Reading a minibinder interface on UPF0102 protein E6J00_00110

The binder covers a surface of UPF0102 protein E6J00_00110, from the Terrabacteria group, where an exposed strand edge lies beside a helix. The strand offers backbone hydrogen bonds, while the helix presents both nonpolar and charged side chains. The 67-residue minibinder pairs its own strand with that edge and lays its first and third helices against the target helix. All structures here are computed, so every effect on binding is a prediction and not a measurement.

Target sequence: MTSSLGTSGEALAADHLRGLGYRILAADLRTPLGQLDLVAQDGETLVFVEVKARAGVGFGLPQEAVGYQKMRKLRQLAAYYLQRHPHRGPVRFDVVGLVVRDGRVNRLDHVKNAIES

Starting binder sequence: QRRVTRVEFTPEALERLEEIIRVYRRGRRSPDKAAARRELRRAMEAAAGDLSPHHVRGARGYIDEIR

Structure prediction before any mutation:
Amino acid sequence: MTSSLGTSGEALAADHLRGLGYRILAADLRTPLGQLDLVAQDGETLVFVEVKARAGVGFGLPQEAVGYQKMRKLRQLAAYYLQRHPHRGPVRFDVVGLVVRDGRVNRLDHVKNAIES
Amino acid sequence: QRRVTRVEFTPEALERLEEIIRVYRRGRRSPDKAAARRELRRAMEAAAGDLSPHHVRGARGYIDEIR
């Protein structure tokens, strides 16, 4: 991934989520515990979205690249967010994978409910 | 349930979306929000023929975020 592609990747993910009707609540949200890539509202569901880029030769689904430690970290970040932004409806964790070829995003794979909450 | 949605980008669509995103980011930092929103609207109009309805809907959200 080129140096500018990471921030473009989050914006492409946000564009996709808005295209599905989600409302983006936060992007690139830094906390004392780390960074939340995107927080969105899908109807009554609060969605925490991890955005990952990968080289274009892989065939695996994007959630397969999210390891146990990262999943645990994402849950900690979500708990931090919820303490400051209470939410009474369902919570979900999604992964958006950006497949990059020759320094350009070629495809976006969005996996809903990729990580059990 | 787990659902997978896959979106492929033509080079033209990607280039248009990337331009819209650049204009958006510039507009977020601009002190003149009305001018920034006009510039973003023009970029979207120029791109509309190269973008699916899905991406047009997504890009419209950027205008609402410049306030």

Each variant is ranked against the parent sequence, meaning the best design up to that point.

1. What happens with Q1R, at the binder's amino terminus? Predicted affinity stays about the same, and the parent sequence is kept. Binder Gln1 only grazes target Lys112 and Asn113, and arginine does likewise. A residue at the loose end of a chain can probably turn its charge toward solvent, even with a lysine nearby.

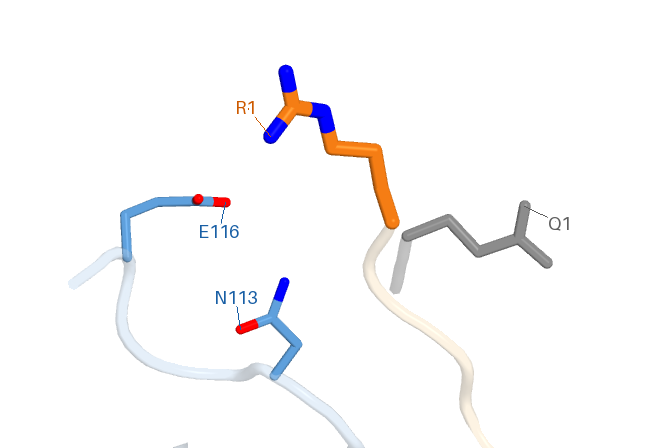
The Q1R edit, with the old side chain in gray, the new one in orange and target Asn113 and Glu116 in blue. These views use one predicted model apiece and draw its polar contacts as dashes; only those that persist from model to model count as bonds in the text.

2. How does the binder respond to F9Q, in the loop after its strand? Predicted affinity falls, so phenylalanine stays. Binder Phe9 rests against target Val105, Arg107 and Leu108, and its backbone hydrogen-bonds to that of target Asn106. The variant cannot be placed reliably, leaving its contacts unknown, but a polar amide is probably a poor substitute for a broad ring against these aliphatic groups.

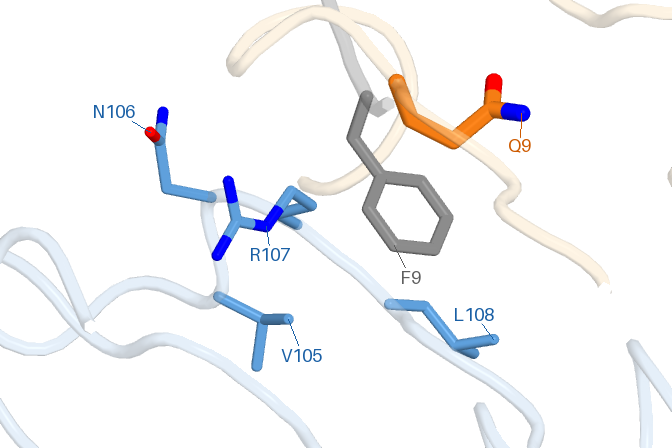
The F9Q edit beside target Val105, Asn106, Arg107 and Leu108.

3. What does E18L do in the binder's first helix? The modelled interface improves, and this variant becomes the parent sequence. Binder Glu18 makes only glancing contact with target Arg104, whereas leucine settles against target Leu12. The likely benefit is that a charge with no firm partner gives way to a side chain that helps shield a nonpolar patch from water.

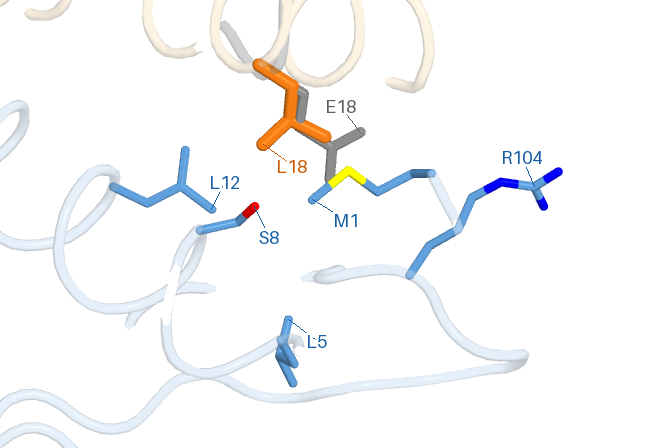
The E18L edit with target Leu5, Ser8, Leu12 and Arg104.

4. What about L14M, one turn earlier in that helix? This edit is expected to reduce affinity and is dropped. Binder Leu14 lies against target Leu12 and Val105, and methionine keeps those neighbours while also reaching target Arg104. Lost contact is therefore no explanation. Branched leucine may fit the space better, or the more flexible methionine may cost more to hold still.

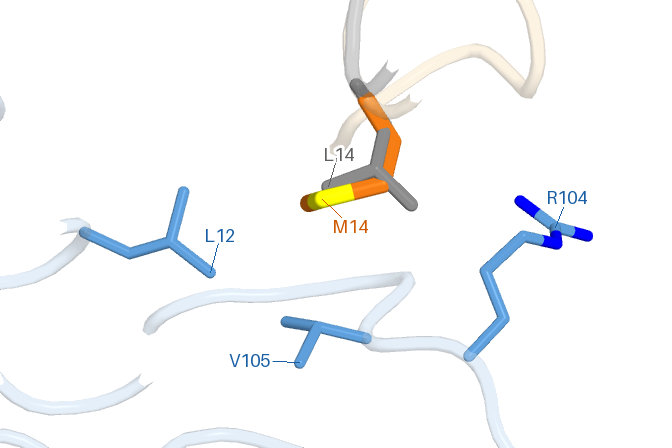
The L14M edit among target Leu12, Arg104 and Val105.

5. How does H54Y, in the binder's third helix, compare? Predicted affinity decreases, and histidine is retained. Both rings lie against target His16, Gly19 and Leu20 and hydrogen-bond to that histidine. Tyrosine lacks the hydrogen bond to the target Gly19 backbone, and farther away binder Arg6 stops leaning on target Arg107. The larger ring may shift the fit, though these contacts do not establish the cause.

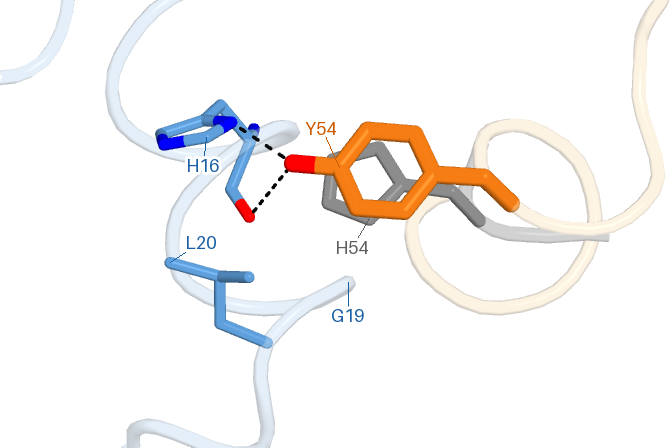
The H54Y edit beside target His16, Gly19 and Leu20.

6. What follows when R3E reverses a charge on the binder's strand? Predicted affinity is essentially unchanged, so the parent sequence stands. Binder Arg3 pairs with target Lys112 through the backbone, with their positive charges close together. Glutamate preserves the pairing and adds packing and a salt bridge with the lysine. Water competes strongly for exposed charges, which may explain why the complementary pair brings no clear gain.

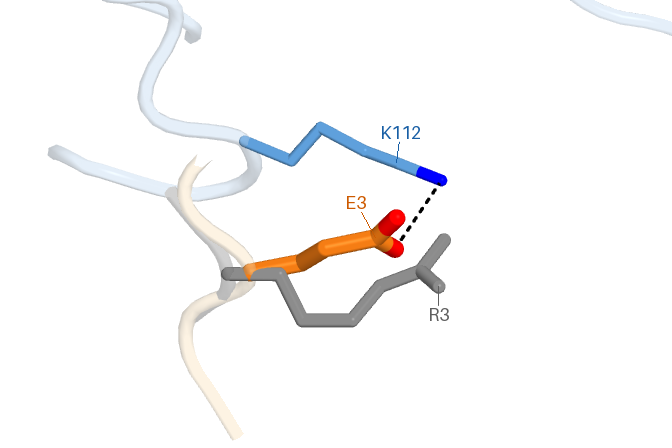
The R3E edit next to target Lys112.

7. What is the effect of H55Q, in the third helix? Predicted affinity rises, and the edit is carried forward. Binder His55 hydrogen-bonds to target Asp15, while glutamine hardly reaches it, so the contacts do not explain the gain. Glutamine generally suits a helix better than histidine does, and it may help the binder hold its shape.

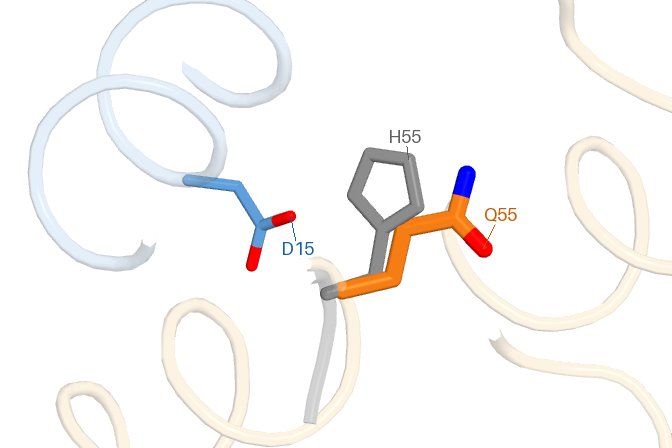
The H55Q edit near target Asp15.

8. How does I21S, in the first helix, fare? The modelled interface holds about level, and isoleucine stays. Binder Ile21 covers target Ala11 and Leu12, whereas the small, polar serine only brushes the alanine. Meanwhile binder Phe9 reaches target Leu12, and binder Leu18 meets target Ser8. Binder Tyr62 moves its hydrogen bond from the target Ala11 backbone to target Asp15, which loses its bond to the binder Ala59 backbone. This rearrangement may offset the missing bulk.

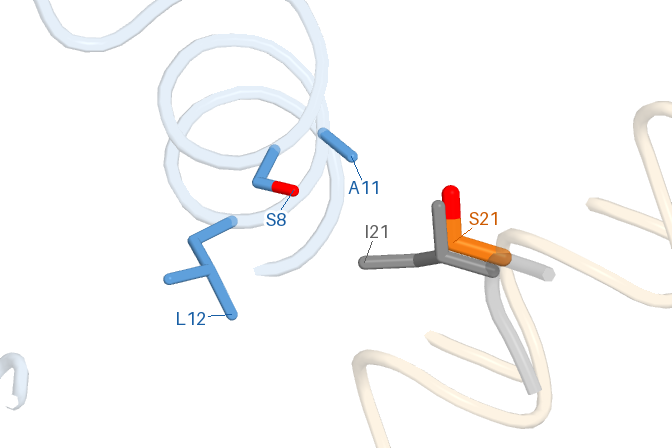
The I21S edit with target Ser8, Ala11 and Leu12.

9. What comes of G27L, farther along the first helix? It is expected to enhance affinity and joins the parent sequence. Neither glycine nor leucine has a lasting contact with the target here. Elsewhere, binder Tyr62 leaves the target Ala11 backbone to hydrogen-bond and pack with target Asp15, and the binder Ala59 backbone releases that aspartate. The benefit seems indirect, perhaps because replacing a flexible glycine steadies the helix.

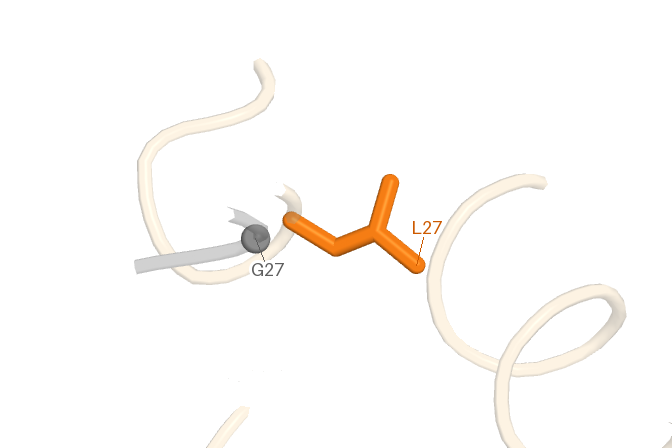
The G27L edit, with no target residue close enough to be drawn.

10. What happens when R2K, near the amino terminus, is combined with L18P in the first helix? Predicted affinity falls sharply, and neither edit is kept. In the parent sequence, binder Arg2 rests on target Val111 and binder Leu18 on target Leu12, but the variant has no dependable bound arrangement. Proline is a plausible cause because it cannot donate a helical backbone hydrogen bond, although the effects of the paired edits cannot be separated.

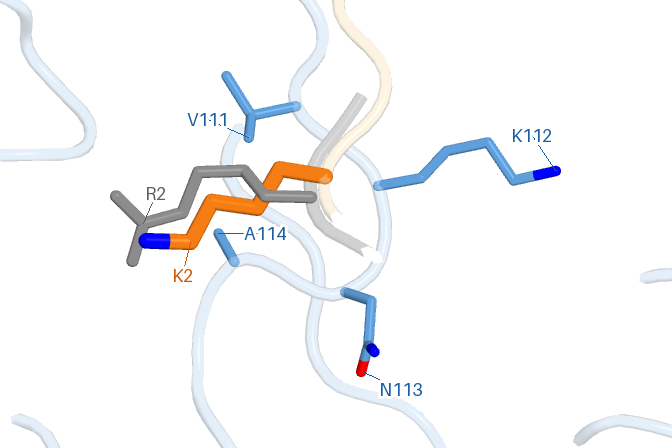
The R2K edit with target Val111, Lys112, Asn113 and Ala114.

11. How do V23L in the first helix and Y62N in the third act together? Predicted affinity increases, and both enter the parent sequence. Binder position 23 has no sustained target contact with either side chain. Binder Tyr62 packs and hydrogen-bonds with target Asp15 and Arg18, while asparagine keeps only the hydrogen bond to the aspartate. Leucine may stabilize its helix, or a compact amide may suit this charged patch, but neither edit can be credited alone.

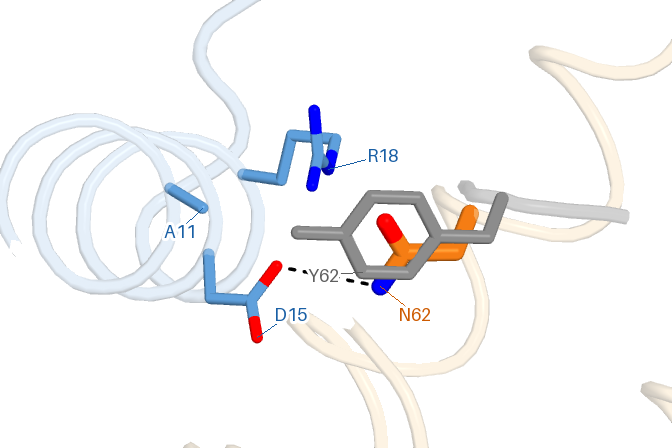
The Y62N edit beside target Ala11, Asp15 and Arg18.

12. What about R2L, just before the strand, paired with A59R in the third helix? The modelled interface deteriorates greatly, and the pair is discarded. Binder Arg2 now lies against target Gln63 and Val111 and hydrogen-bonds to the target Ala114 backbone, while binder Ala59 skims target Asp15. The variant's placement is too uncertain to read. Leucine cannot make side-chain hydrogen bonds, and arginine may crowd the target helix, so either edit or both could be responsible.

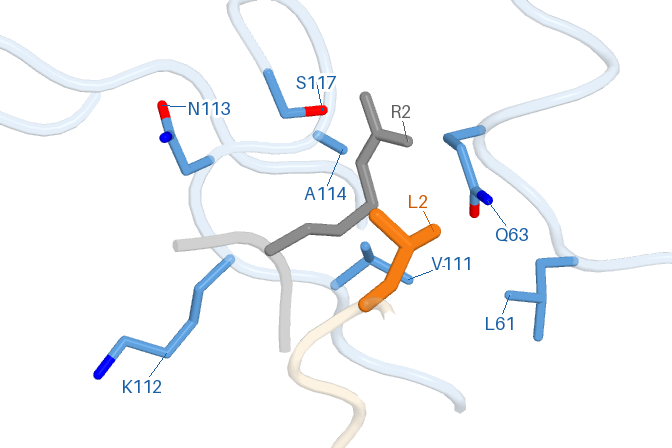
The R2L edit with target Leu61, Gln63, Val111 and Ala114.

13. What does H54Q do in the third helix? Predicted affinity hardly moves, and the parent sequence is unchanged. Glutamine still rests on target Gly19 and Leu20, but gives up histidine's contacts with target His16 and its hydrogen bond to the glycine backbone. New packing appears between binder Val4 and target Leu61, and between binder Arg6 and target Asp109. Either these compensate, or the lost interactions contribute little.

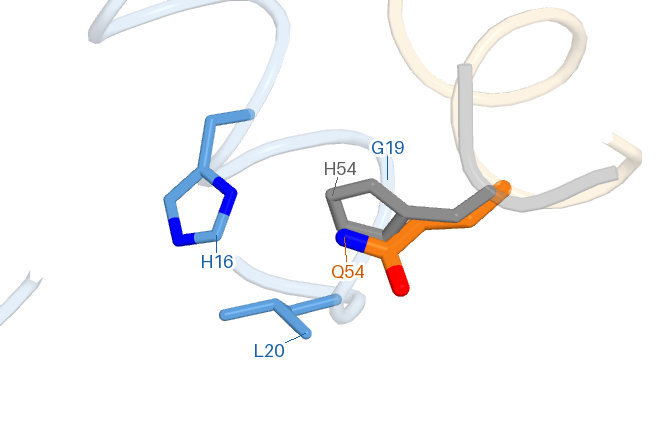
The H54Q edit near target His16, Gly19 and Leu20.

14. How does R3L, on the binder's strand, compare? No clear change in affinity is predicted, so arginine remains. Leucine keeps the backbone pairing with target Lys112, lies along its side chain and removes the neighbouring positive charge. Binder Val4 and Arg6 again gain packing with target Leu61 and Asp109, respectively. Since positive, negative and nonpolar residues fare alike, binder position 3 probably contributes mainly through its backbone.

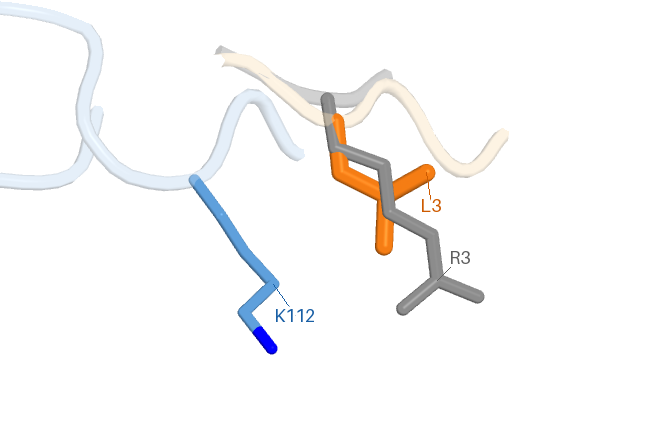
The R3L edit alongside target Lys112.

15. What does H54Y do in the present parent sequence? Predicted affinity is about the same, and the edit is not adopted. Tyrosine again keeps the packing with target His16, Gly19 and Leu20 and a hydrogen bond to the histidine, while losing the bond to the glycine backbone. This time binder Arg6 stays against target Arg107 and gains packing with target Asp109. The earlier penalty thus seems to depend on the surrounding sequence.

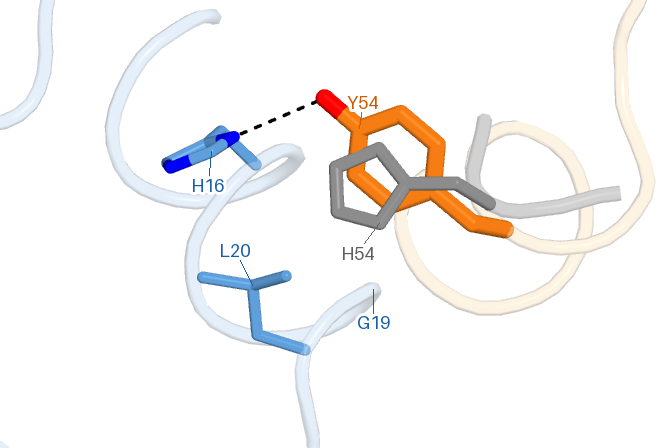
The H54Y edit with target His16, Gly19 and Leu20.

16. What results from A59V, in the third helix? The modelled interface is about as good as before, and alanine is kept. Both side chains only skim target Asp15. Binder Val4, Arg6 and Asn62 gain packing with target Leu61, Asp109 and Arg18, respectively, without evident benefit. Binder position 59 appears to have room for a modest increase in size.

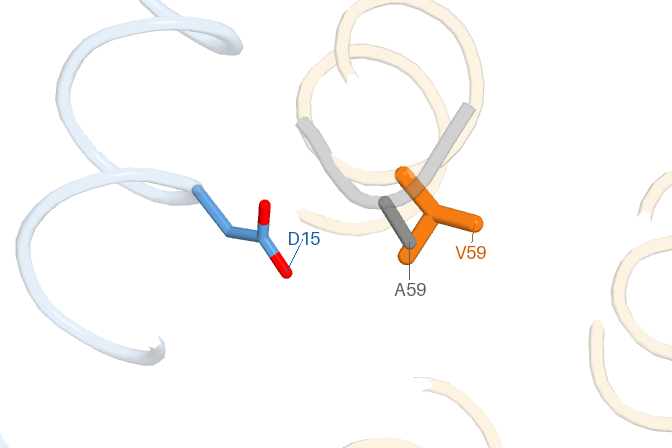
The A59V edit near target Asp15.

17. What happens with G58A, one residue earlier? Predicted affinity decreases steeply, so glycine stays. Binder Gly58 lightly touches target Asp15, Arg18 and Gly19, and alanine presses against the aspartate. Binder Ile21 also gains contact with target Asp15, and binder Asn62 hydrogen-bonds to target Arg18. Despite these additions, the methyl group may act as a wedge where glycine lets the helices approach closely.

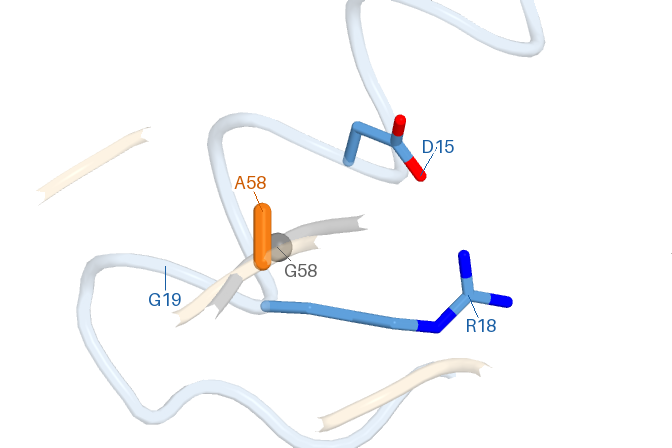
The G58A edit beside target Asp15, Arg18 and Gly19.

The best design overall is variant 11, which carries E18L, V23L, G27L, H55Q and Y62N. Its predicted affinity is far above that of the starting binder, and its interface is modelled with confidence.

Final binder sequence: QRRVTRVEFTPEALERLLEIIRLYRRLRRSPDKAAARRELRRAMEAAAGDLSPHQVRGARGNIDEIR

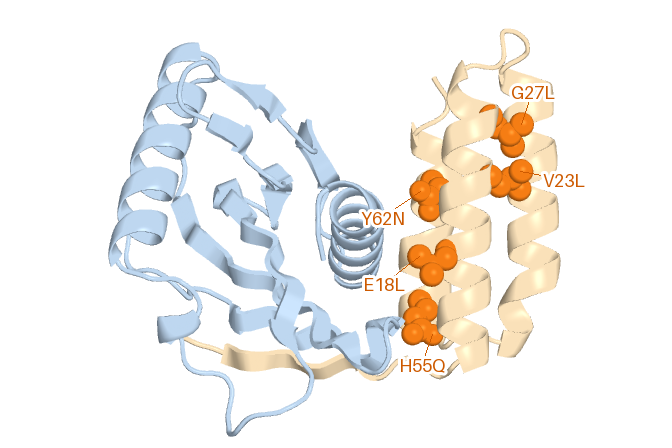
The whole final complex, with the target in pale blue, the binder in pale orange and the side chains that differ from the start as orange spheres.

Against this target, the predictions favor a binder that pairs with the strand edge and covers the nonpolar patch beside it. The backbones of binder Arg3, Thr5, Val7 and Phe9 bond to target Lys112, His110, Leu108 and Asn106, respectively, and the side chain at position 3 can vary. The patch around target Leu12 and Val105 is best served by nonpolar binder residues: phenylalanine at 9 and leucine at 14 and 18, alongside Leu17. Binder Ile21 also lies there, but serine is tolerated.

Along the rest of the target helix, the models favor glycine at binder position 58 and glutamine over histidine at 55. Binder His54 covers target His16, Gly19 and Leu20, and neither replacement surpasses it. Binder Asn62 hydrogen-bonds to target Asp15, though it is assessed only together with binder Leu23. Binder Arg6, Arg25 and Glu65 supply polar partners for target Asp109, Thr7 and Arg18, but no variant tests them. Away from the interface, leucine is preferred to glycine at binder position 27.

The predictions argue against glutamine at binder position 9, methionine at 14 and even a methyl group at 58. They also disfavor R2K with L18P and R2L with A59R, so keeping binder Arg2 and an unbroken first helix is the cautious choice.